# Reading an Antibody Interface on a Filamentous Hemagglutinin Domain

## The site and the starting antibody

Target, a filamentous hemagglutinin N-terminal domain-containing protein from Synechococcus: MHAQVVGSSGARNLSTQVGGTSSDAVITGGTQRGNKLFHSFSRFDIAPGSSAVFDGSGTNGVGMIFGRIETGPSKLAGPLGGRNWGGASPALMLMNPFGF

Starting antibody, heavy and light variable domains: VH: QVQLTESGPGLVAPSQSLSITCTVSGFSLIYDELHWVRQPPGKGLEWLVVIYEMDFKDYNSALKSRLSISKDNSKSQVFLKMNSLQTDDTAMYYCARDFELDYWGQGTTLTVSS VL: DIELTQSPATLSVTPGDSVSLSCRASQSVGKDLHWYQQKSHESPRLLIKYVSESESGIPSRFSGSGSGTDFTLSINSVETEDFGMYFCQQDGSDAYTFGGGTKLEIK

Predicted starting complex, target first:
């Protein structure tokens, strides 16, 4: 069971960091502008039994999270959520022009 | 090759509205941020507005009530509208890409005069 | 809004001189500070991003330094093509702002 969450490299990486385990991806970093936090991924897939989590440790004042998926379609067959946002509940918006 | 090109009316009377277009090539408007920045003759640069993905926007707070921005991803175009023009809105208007403003258009001149 | 103050307003130099241009922010912008060059009748050109990261194709004689509120653009051995306006810009908040610019001109 694998989460295939891979941050973009090169000029479009937006400082997105992906850690955790192969089954349970943890997303940190990104590029913040005001209350908006931007992430960029080359791949974003969650197999059944796997998960992905956007971790807010070290951020402040985030109200919206944007995820750009740049190279192929995504299958989201497991939990996707957030942790460590204090009392905030940022809106999460994933965009994949290749489809879900 | 990244290119941005502004087009607009050139001359507009006071109290009227401006509509200008930024046409882009070499990148997709789906992801990349697009800004409008203006420069009055002989003066510095003033940021106006940015449009992000999913049509989220941030505005220069002093001008927000007069500005609107929209885009058409299929035409690779971003549109700026500014209402209630005054003579001090006379400037060169630029569009620019991304957070770091790494690519700029050549600019289009707007003159607001009776 | 964060105000950026550039000094001096004008620098008159001879080609071959080394110069420093100052940009000061009214409150901390961290490392969210960028530098642009604008020659007469041209669009601005990004030189340095995030204080010290050179944009692709920019000559090595340009460098940036600083943090927080106090930033410097340095030009080692000014060439004739370097004369023009230089702007700093911050995006560490919701509102993007530019400094008033420094004119680099031939003595």
């Amino acid at each position: 069971m694998h989460a295939q969450v891979v941050g973009s490299s090169g000029a479009r990486n937006l400082s997105t960091q992906v850690g955790g385990t192969s089954s349970d991806a943890v997303i940190t970093g990104g590029t913040q502008r005001g209350n908006k936090l931007f992430h960029s991924f080359s791949r974003f897939d969650i197999a059944p039994g796997s998960s992905a989590v956007f971790d807010g440790s070290g951020t402040n004042g985030v109200g919206m999270i944007f995820g750009r998926i740049e190279t192929g379609p995504s299958k989201l067959a497991g939990p996707l959520g957030g942790r460590n946002w204090g009392g905030a509940s940022p809106a999460l918006m994933l965009m994949n022009p290749f489809g879900f | 090759q990244v290119q941005l090109t502004e087009s607009g009316p050139g001359l507009v009377a006071p109290s009227q509205s401006l509509s200008i277009t930024c046409t882009v090539s070499g990148f997709s408007l789906i992801y990349d941020e697009l800004h409008w920045v203006r420069q009055p003759p002989g003066k510095g640069l003033e940021w106006l507005v940015v449009i992000y993905e999913m049509d989220f926007k941030d505005y220069n707070s002093a001008l927000k009530s007069r500005l609107s921005i929209s885009k058409d991803n299929s035409k690779s175009q971003v549109f700026l509208k500014m209402n209630s023009l005054q003579t001090d809105d006379t400037a060169m208007y630029y569009c620019a890409r991304d957070f770091e403003l790494d690519y700029w258009g050549q600019g289009t001149t707007l003159t607001v005069s009776s | 809004d964060i105000e950026l103050t550039q000094s001096p307003a004008t620098l008159s130099v001879t080609p071959g001189d080394s110069v420093s241009l100052s940009c000061r922010a009214s409150q901390s912008v961290g490392k969210d500070l960028h530098w642009y060059q604008q020659k007469s009748h041209e669009s601005p050109r990004l030189l340095i991003k995030y204080v010290s990261e050179s944009e692709s194709g920019i000559p090595s004689r340009f460098s940036g330094s600083g943090s927080g509120t106090d930033f410097t653009l340095s030009i080692n051995s000014v060439e004739t093509e370097d004369f023009g306006m230089y702007f700093c810009q911050q995006d560490g908040s919701d509102a993007y702002t530019f400094g008033g610019g420094t004119k680099l001109e031939i003595k």

Residues are numbered sequentially along each chain. All structures and outcomes here are computed, not measured, so whether any design really binds is unknown.

The target's site mixes two characters. Phe38, Phe66, Met93, Met95 and Pro97 offer greasy surface, while Arg12, Arg33, Lys36 and Arg68 bring positive charge. The heavy chain covers most of it; the light chain sits mainly by Arg33. Each step below changes the parent sequence, meaning the best design so far. Try to guess each result before reading it.

## Heavy CDR-H3 and the neighboring heavy loops

Step 1. The substitutions are heavy F99E, in CDR-H3, and light D94Q, in CDR-L3. Heavy Phe99 packs on target Leu14, Thr31, Arg33 and Phe38; light Asp94 only grazes Gly34. What happens when the ring becomes an acid?

Result: the pair is computed to be strongly unfavorable, and the parent sequence stays. The model finds no reliable placement, so there are no new contacts to read. A likely reason is that a charged Glu suits Leu14 and Phe38 poorly, though the light substitution is not separated out.

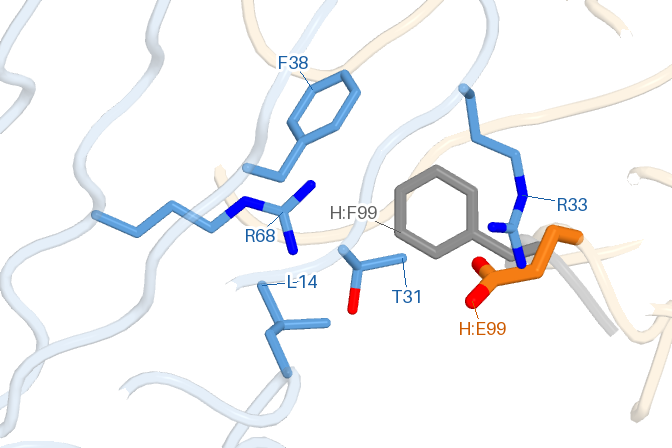
Heavy F99E laid onto the earlier design's pose, old side chain gray, new one orange, and target Leu14, Thr31, Arg33, Phe38 and Arg68 blue. The close-ups each come from a single predicted structure, whose polar contacts are dashed; the description keeps to bonds found in a majority of the models.

Step 2. The substitutions are heavy Y52D, in CDR-H2, and light D94Y. Heavy Tyr52 packs on target Lys36 and Phe38, and light Asp94 again lies near Gly34 with little contact. Can an acid beside Lys36 replace the ring?

Result: this is computed to be strongly unfavorable, so the parent sequence is kept. Again no trustworthy pose emerges. Asp could in principle attract Lys36, but it has no ring to cover Phe38, which may be the larger loss. The two substitutions remain entangled.

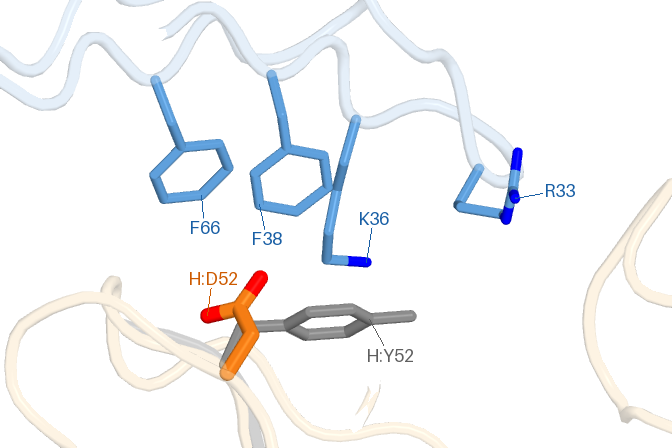
Heavy Y52D laid onto the earlier design's pose, with target Arg33, Lys36, Phe38 and Phe66.

Step 3. The substitutions are heavy Y31F, in CDR-H1, and heavy E53F, in CDR-H2. Tyr31 packs on target Arg68, Glu70, Met95 and Pro97, and its side chain hydrogen-bonds to the backbone of Ile69. Glu53 forms a salt bridge with Arg68 and packs on Phe38, Phe66, Arg68 and Met95. Are two polar groups worth trading for two plain rings?

Result: the pair is computed to be favorable and becomes the parent sequence. Phe31 keeps its packing and its backbone hydrogen bond to Arg68 but loses the bond to Ile69. Phe53 gives up the salt bridge and adds Gly67 to its packing. Greasy rings probably suit Phe38, Phe66 and Met95, but the pair does not show which substitution matters more.

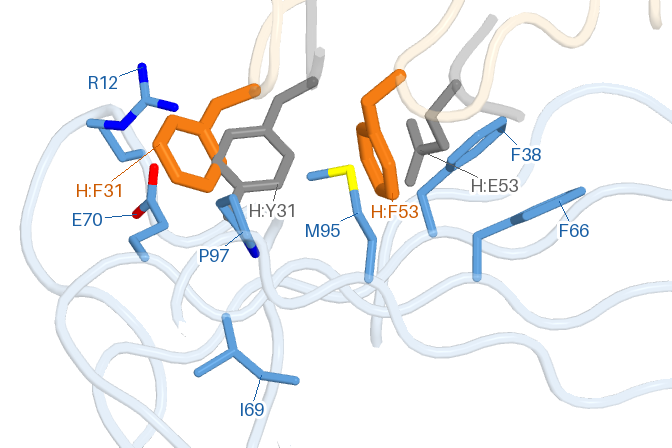
Heavy Y31F and E53F, with target Arg12, Phe38, Phe66, Ile69, Glu70, Met95 and Pro97.

## The surroundings of target Arg33

Step 4. The substitutions are light Y50K, in CDR-L2, and light S93K, in CDR-L3. Light Tyr50 hydrogen-bonds to target Arg33; light Ser93 lies close to Arg33 and Gly34 without firm contact. How does this corner take two lysines?

Result: they are computed to be unfavorable, and the parent sequence stays. Lys50 loses the bond and only skims Ser15, while Lys93 holds no steady contact. Positive charge near Arg33 likely repels, though the two lysines are not told apart.

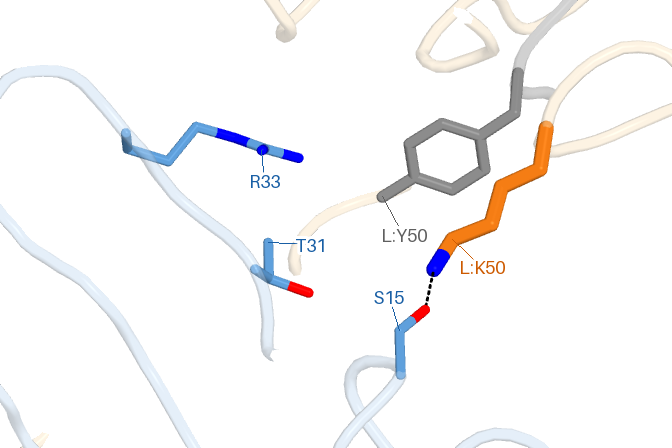
Light Y50K, with target Ser15, Thr31 and Arg33.

Step 5. The single substitution is heavy F99I. Phe99 still packs on target Leu14, Thr31, Arg33 and Phe38. Is a greasy side chain without a ring enough?

Result: it is computed to be strongly unfavorable, so the parent sequence remains. Surprisingly, Ile99 touches the same four residues and gains a backbone hydrogen bond to Arg33. Elsewhere, light Tyr50 loses its bond to Arg33 and heavy Phe31 its packing on Met95. These contacts do not fully explain so large a drop; the missing aromatic ring is a plausible cause.

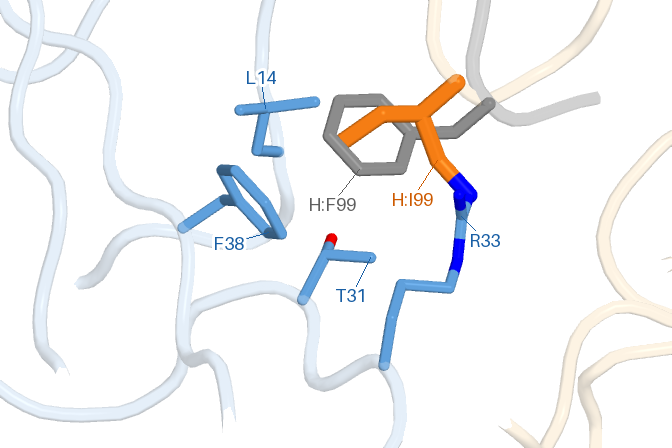
Heavy F99I, with target Leu14, Thr31, Arg33 and Phe38.

## Heavy CDR-H2 and CDR-H1 across the strands

Step 6. Three substitutions arrive together: heavy E33D in CDR-H1, and heavy Y52R and F56V in CDR-H2. Glu33 forms a salt bridge with target Arg68, Tyr52 packs on Lys36 and Phe38, and Phe56 packs on Met64, Phe66 and Met93. What does the trio do?

Result: it is computed to be strongly unfavorable, and the parent sequence is unchanged. No dependable pose is available. Arg52 would bring positive charge toward Lys36, a likely problem, but the blame cannot be divided among the three.

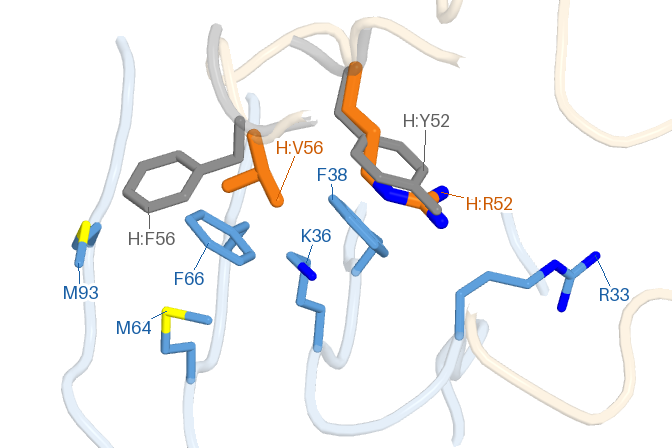
Heavy Y52R and F56V laid onto the earlier design's pose, with target Arg33, Lys36, Phe38, Met64, Phe66 and Met93.

Step 7. The substitution is heavy F56N. Phe56 packs on target Met64, Phe66 and Met93. Does a small polar residue serve here?

Result: it is computed to be favorable, and Asn56 enters the parent sequence. It packs only on Phe66, while neighboring heavy Met54 now reaches Phe66 too. Fewer contacts would not predict a gain; perhaps the smaller side chain leaves Met54 more room.

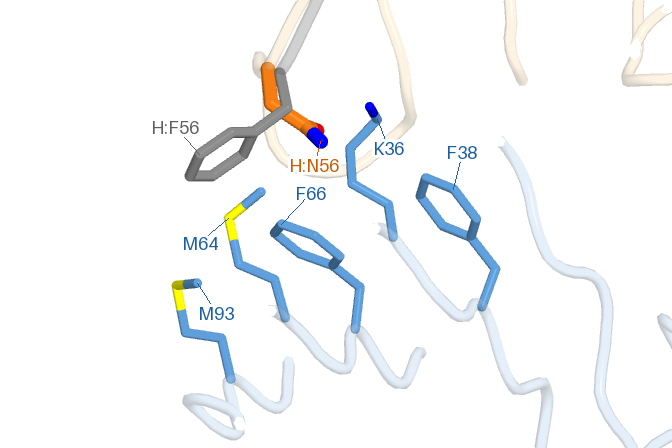
Heavy F56N, with target Lys36, Phe38, Met64, Phe66 and Met93.

Step 8. The substitutions are heavy I30N, in CDR-H1, and light Y96I, in CDR-L3. Heavy Ile30 packs on target Pro97, and light Tyr96 lies loosely near Arg33. What follows?

Result: the pair is computed to be strongly unfavorable; the parent sequence stands. Asn30 has only faint contact with Met95, and light Ile96 has none that lasts. Polar Asn is probably a poor match for Met95 and Pro97, but the light substitution may contribute.

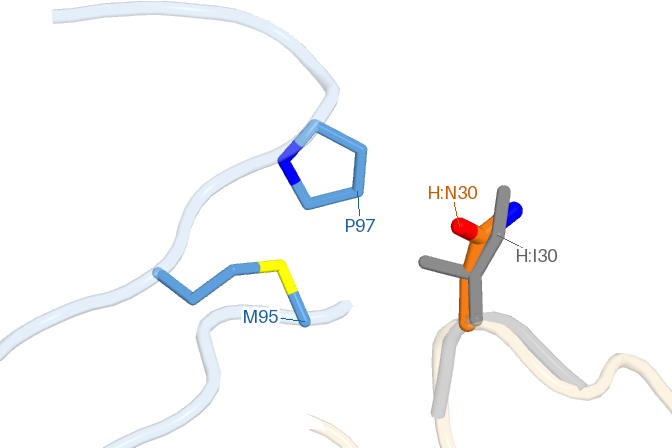
Heavy I30N, with target Met95 and Pro97.

Step 9. The substitution is heavy Y52T, alone. Tyr52 packs on target Lys36 and Phe38. Can a small side chain hold this place?

Result: it is computed to be strongly unfavorable, and the parent sequence is retained. Thr52 keeps Phe38 but loses Lys36. Heavy Glu33 switches its salt bridge from Arg68 to Arg33, and light Tyr50 loses its bond to Arg33. Thr is likely too small to replace the ring.

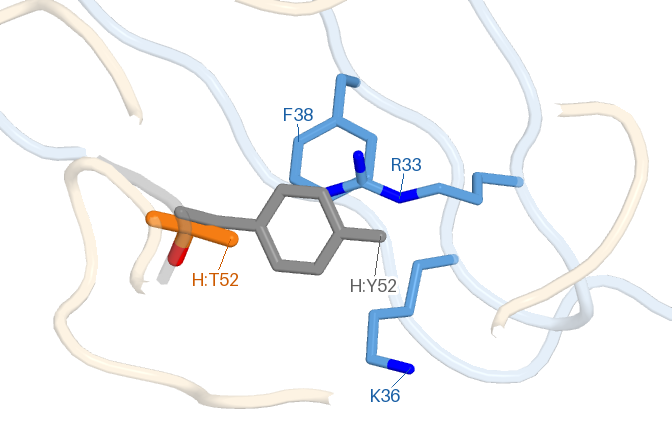
Heavy Y52T, with target Arg33, Lys36 and Phe38.

## Heavy Phe99 and light CDR-L3

Step 10. The substitutions are heavy F99Y and light D94P. Phe99 packs on target Leu14, Thr31, Arg33 and Phe38; in this parent, light Asp94 forms a salt bridge with Lys36. Does a ring with a hydroxyl fit?

Result: this is computed to be strongly unfavorable, so the parent sequence holds. The model offers no firm pose. The added hydroxyl may sit badly near Leu14 and Phe38, but Pro94 also removes a charge that paired with Lys36, and the two effects cannot be separated.

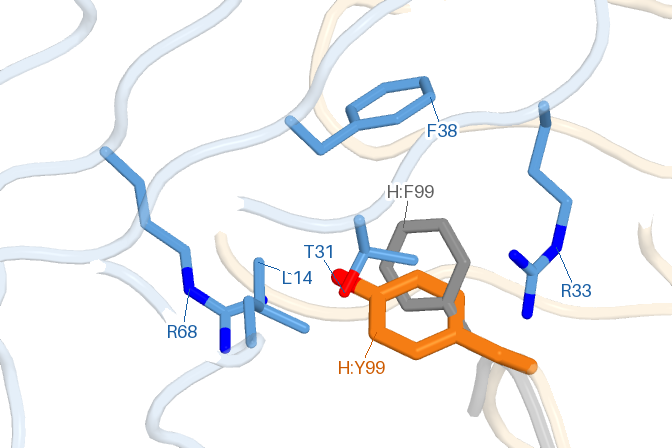
Heavy F99Y laid onto the earlier design's pose, with target Leu14, Thr31, Arg33, Phe38 and Arg68.

Step 11. The substitution is heavy F99L. The same four target residues, Leu14, Thr31, Arg33 and Phe38, surround Phe99. How does Leu compare?

Result: it is computed to be strongly unfavorable, and the parent sequence stays. Leu99 loses Leu14 but gains a backbone hydrogen bond to Arg33, while heavy Glu33 loses its salt bridge with Arg68. As with Ile, greasiness without an aromatic ring seems insufficient.

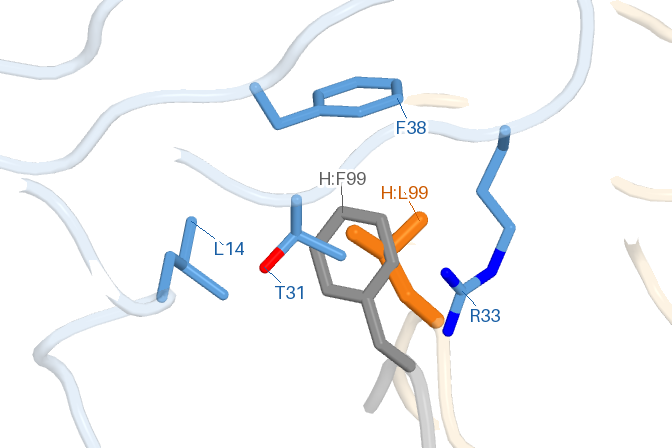
Heavy F99L, with target Leu14, Thr31, Arg33 and Phe38.

## Heavy Phe31, heavy Phe53 and the light chain

Step 12. The substitutions are heavy F31E, light D91Q and light G92Q. Heavy Phe31 packs on target Arg68, Glu70, Met95 and Pro97. Light Asp91 packs on Arg33 and bonds to it by salt bridge and backbone hydrogen bond; light Gly92 lies near Gly34. Does the exchange pay?

Result: the trio is computed to be strongly unfavorable, leaving the parent sequence as it was. Glu31 gains a salt bridge with Arg12 but loses its packing and sits near the like charge of Glu70. Light Gln91 still hydrogen-bonds to Arg33 without the salt bridge. Either loss could matter.

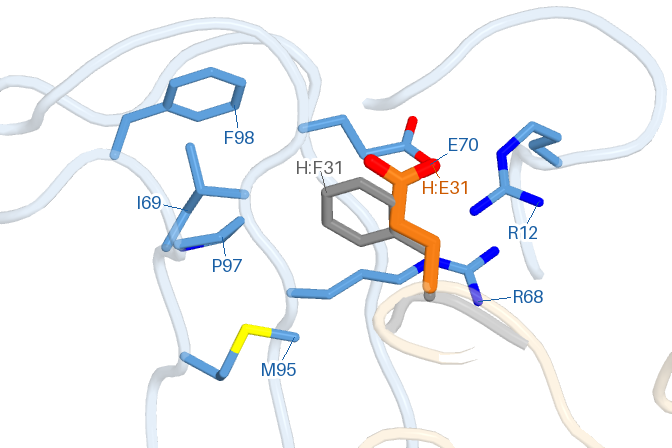
Heavy F31E, with target Arg12, Arg68, Ile69, Glu70, Met95, Pro97 and Phe98.

Step 13. The substitutions are heavy F53E and light S93T. Phe53 packs on target Phe38, Phe66, Gly67, Arg68 and Met95, and light Ser93 is loosely placed near Arg33 and Gly34. Is an acid at 53 now acceptable?

Result: the pair is computed to be strongly unfavorable, and the parent sequence is kept. No reliable pose results. A charged Glu probably suits the Phe and Met surface less well than a ring, in line with step 3, though the light substitution came along.

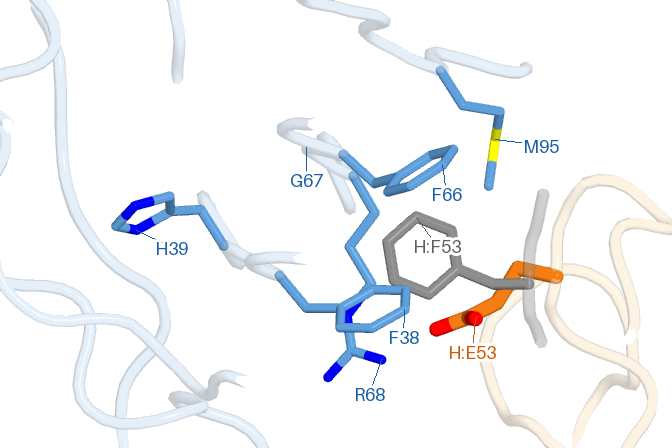
Heavy F53E laid onto the earlier design's pose, with target Phe38, His39, Phe66, Gly67, Arg68 and Met95.

Step 14. The substitutions are all in the light chain: D32N in CDR-L1, and G92L and S93T in CDR-L3. Asp32 forms a salt bridge with target Arg33, while Gly92 and Ser93 make only loose contact nearby. What does the trio do?

Result: it is computed to be favorable and is carried into the parent sequence. Asn32 gives up the salt bridge, but heavy Glu100 gains one with Arg33, which may compensate. Leu92 forms a backbone-to-backbone hydrogen bond with Gly34; Thr93 stays loosely placed. No single substitution can claim the gain.

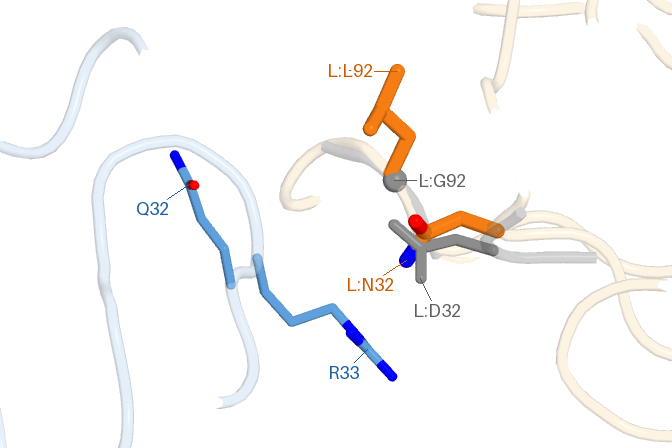
Light D32N and G92L, with target Gln32 and Arg33.

## Heavy CDR-H2 at positions 56 and 52

Step 15. The substitution is heavy N56V. Asn56 packs on target Phe66. Does a greasy side chain improve on it?

Result: it is computed to be neutral, so the parent sequence stays. Val56 packs on Phe66 and Lys36, but heavy Tyr52 loses Lys36. The exchange looks roughly even, which suggests that polarity at 56 matters little.

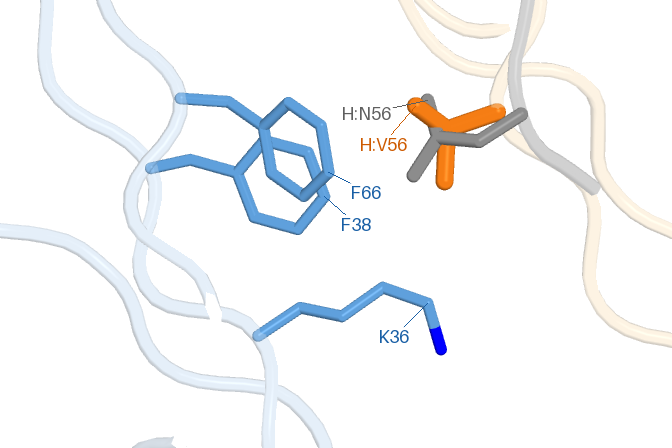
Heavy N56V, with target Lys36, Phe38 and Phe66.

Step 16. The substitution is heavy Y52F. Tyr52 packs on target Lys36 and Phe38. Is its hydroxyl needed?

Result: this too is computed to be neutral, and the parent sequence is not replaced. Phe52 packs on the same two residues, so the ring probably does the work.

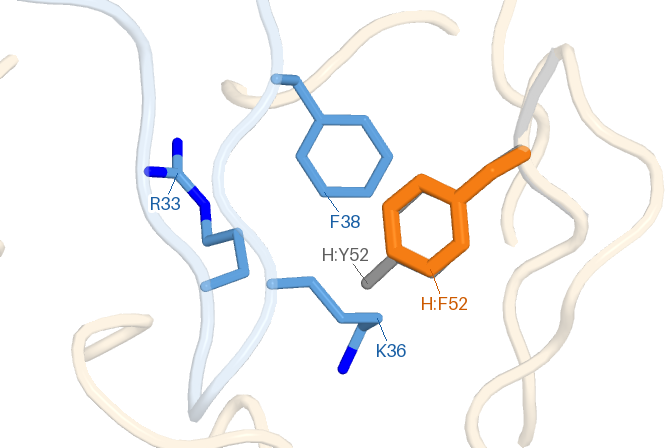
Heavy Y52F, with target Arg33, Lys36 and Phe38.

## What this target wants from a binder

The best design overall is the parent sequence set at step 14. It carries heavy Y31F, E53F and F56N with light D32N, G92L and S93T, and is computed to be strongly favorable against the start.

Final antibody, heavy and light variable domains: VH: QVQLTESGPGLVAPSQSLSITCTVSGFSLIFDELHWVRQPPGKGLEWLVVIYFMDNKDYNSALKSRLSISKDNSKSQVFLKMNSLQTDDTAMYYCARDFELDYWGQGTTLTVSS VL: DIELTQSPATLSVTPGDSVSLSCRASQSVGKNLHWYQQKSHESPRLLIKYVSESESGIPSRFSGSGSGTDFTLSINSVETEDFGMYFCQQDLTDAYTFGGGTKLEIK

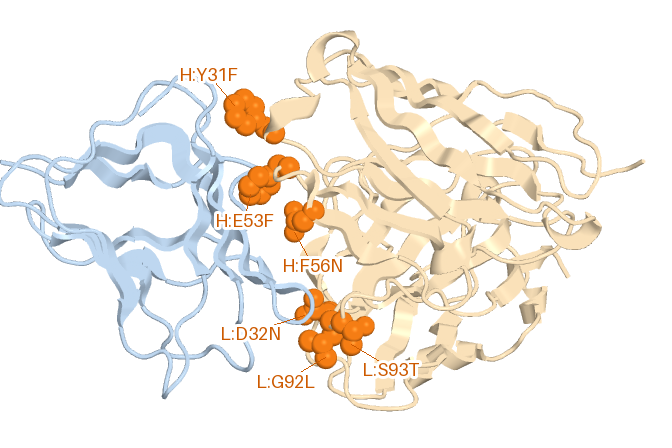
The whole final complex, target pale blue and binder pale orange, with side chains that differ from the start as orange spheres.

The predictions favor Phe at heavy 99, against Leu14, Thr31, Arg33 and Phe38: Ile and Leu each fail alone, and Glu and Tyr fail in company. Heavy 52 wants an aromatic ring over Lys36 and Phe38. Tyr and Phe are equivalent there, and Thr is a poor substitute.

Heavy 31 and 53 appear to favor Phe, and heavy 30 a greasy residue, near Met95 and its neighbors. Acids at 31 and 53 and Asn at 30 look poor, but all were tried alongside other substitutions. Heavy 56 is tolerant: Asn improves on Phe, and Val matches Asn.

Around the target's positive charges, the modelled complex uses acids: heavy Asp32 with Arg12, heavy Glu33 with Arg68, heavy Asp58 with Lys36, and heavy Glu100 and light Asp91 with Arg33. None of these was tested alone, so their value is inferred. Lysines in the light chain near Arg33 are best avoided, and light Tyr50, which bonds to Arg33, is best kept. Light 94 stays unresolved, because every substitution there came with a heavy-chain change.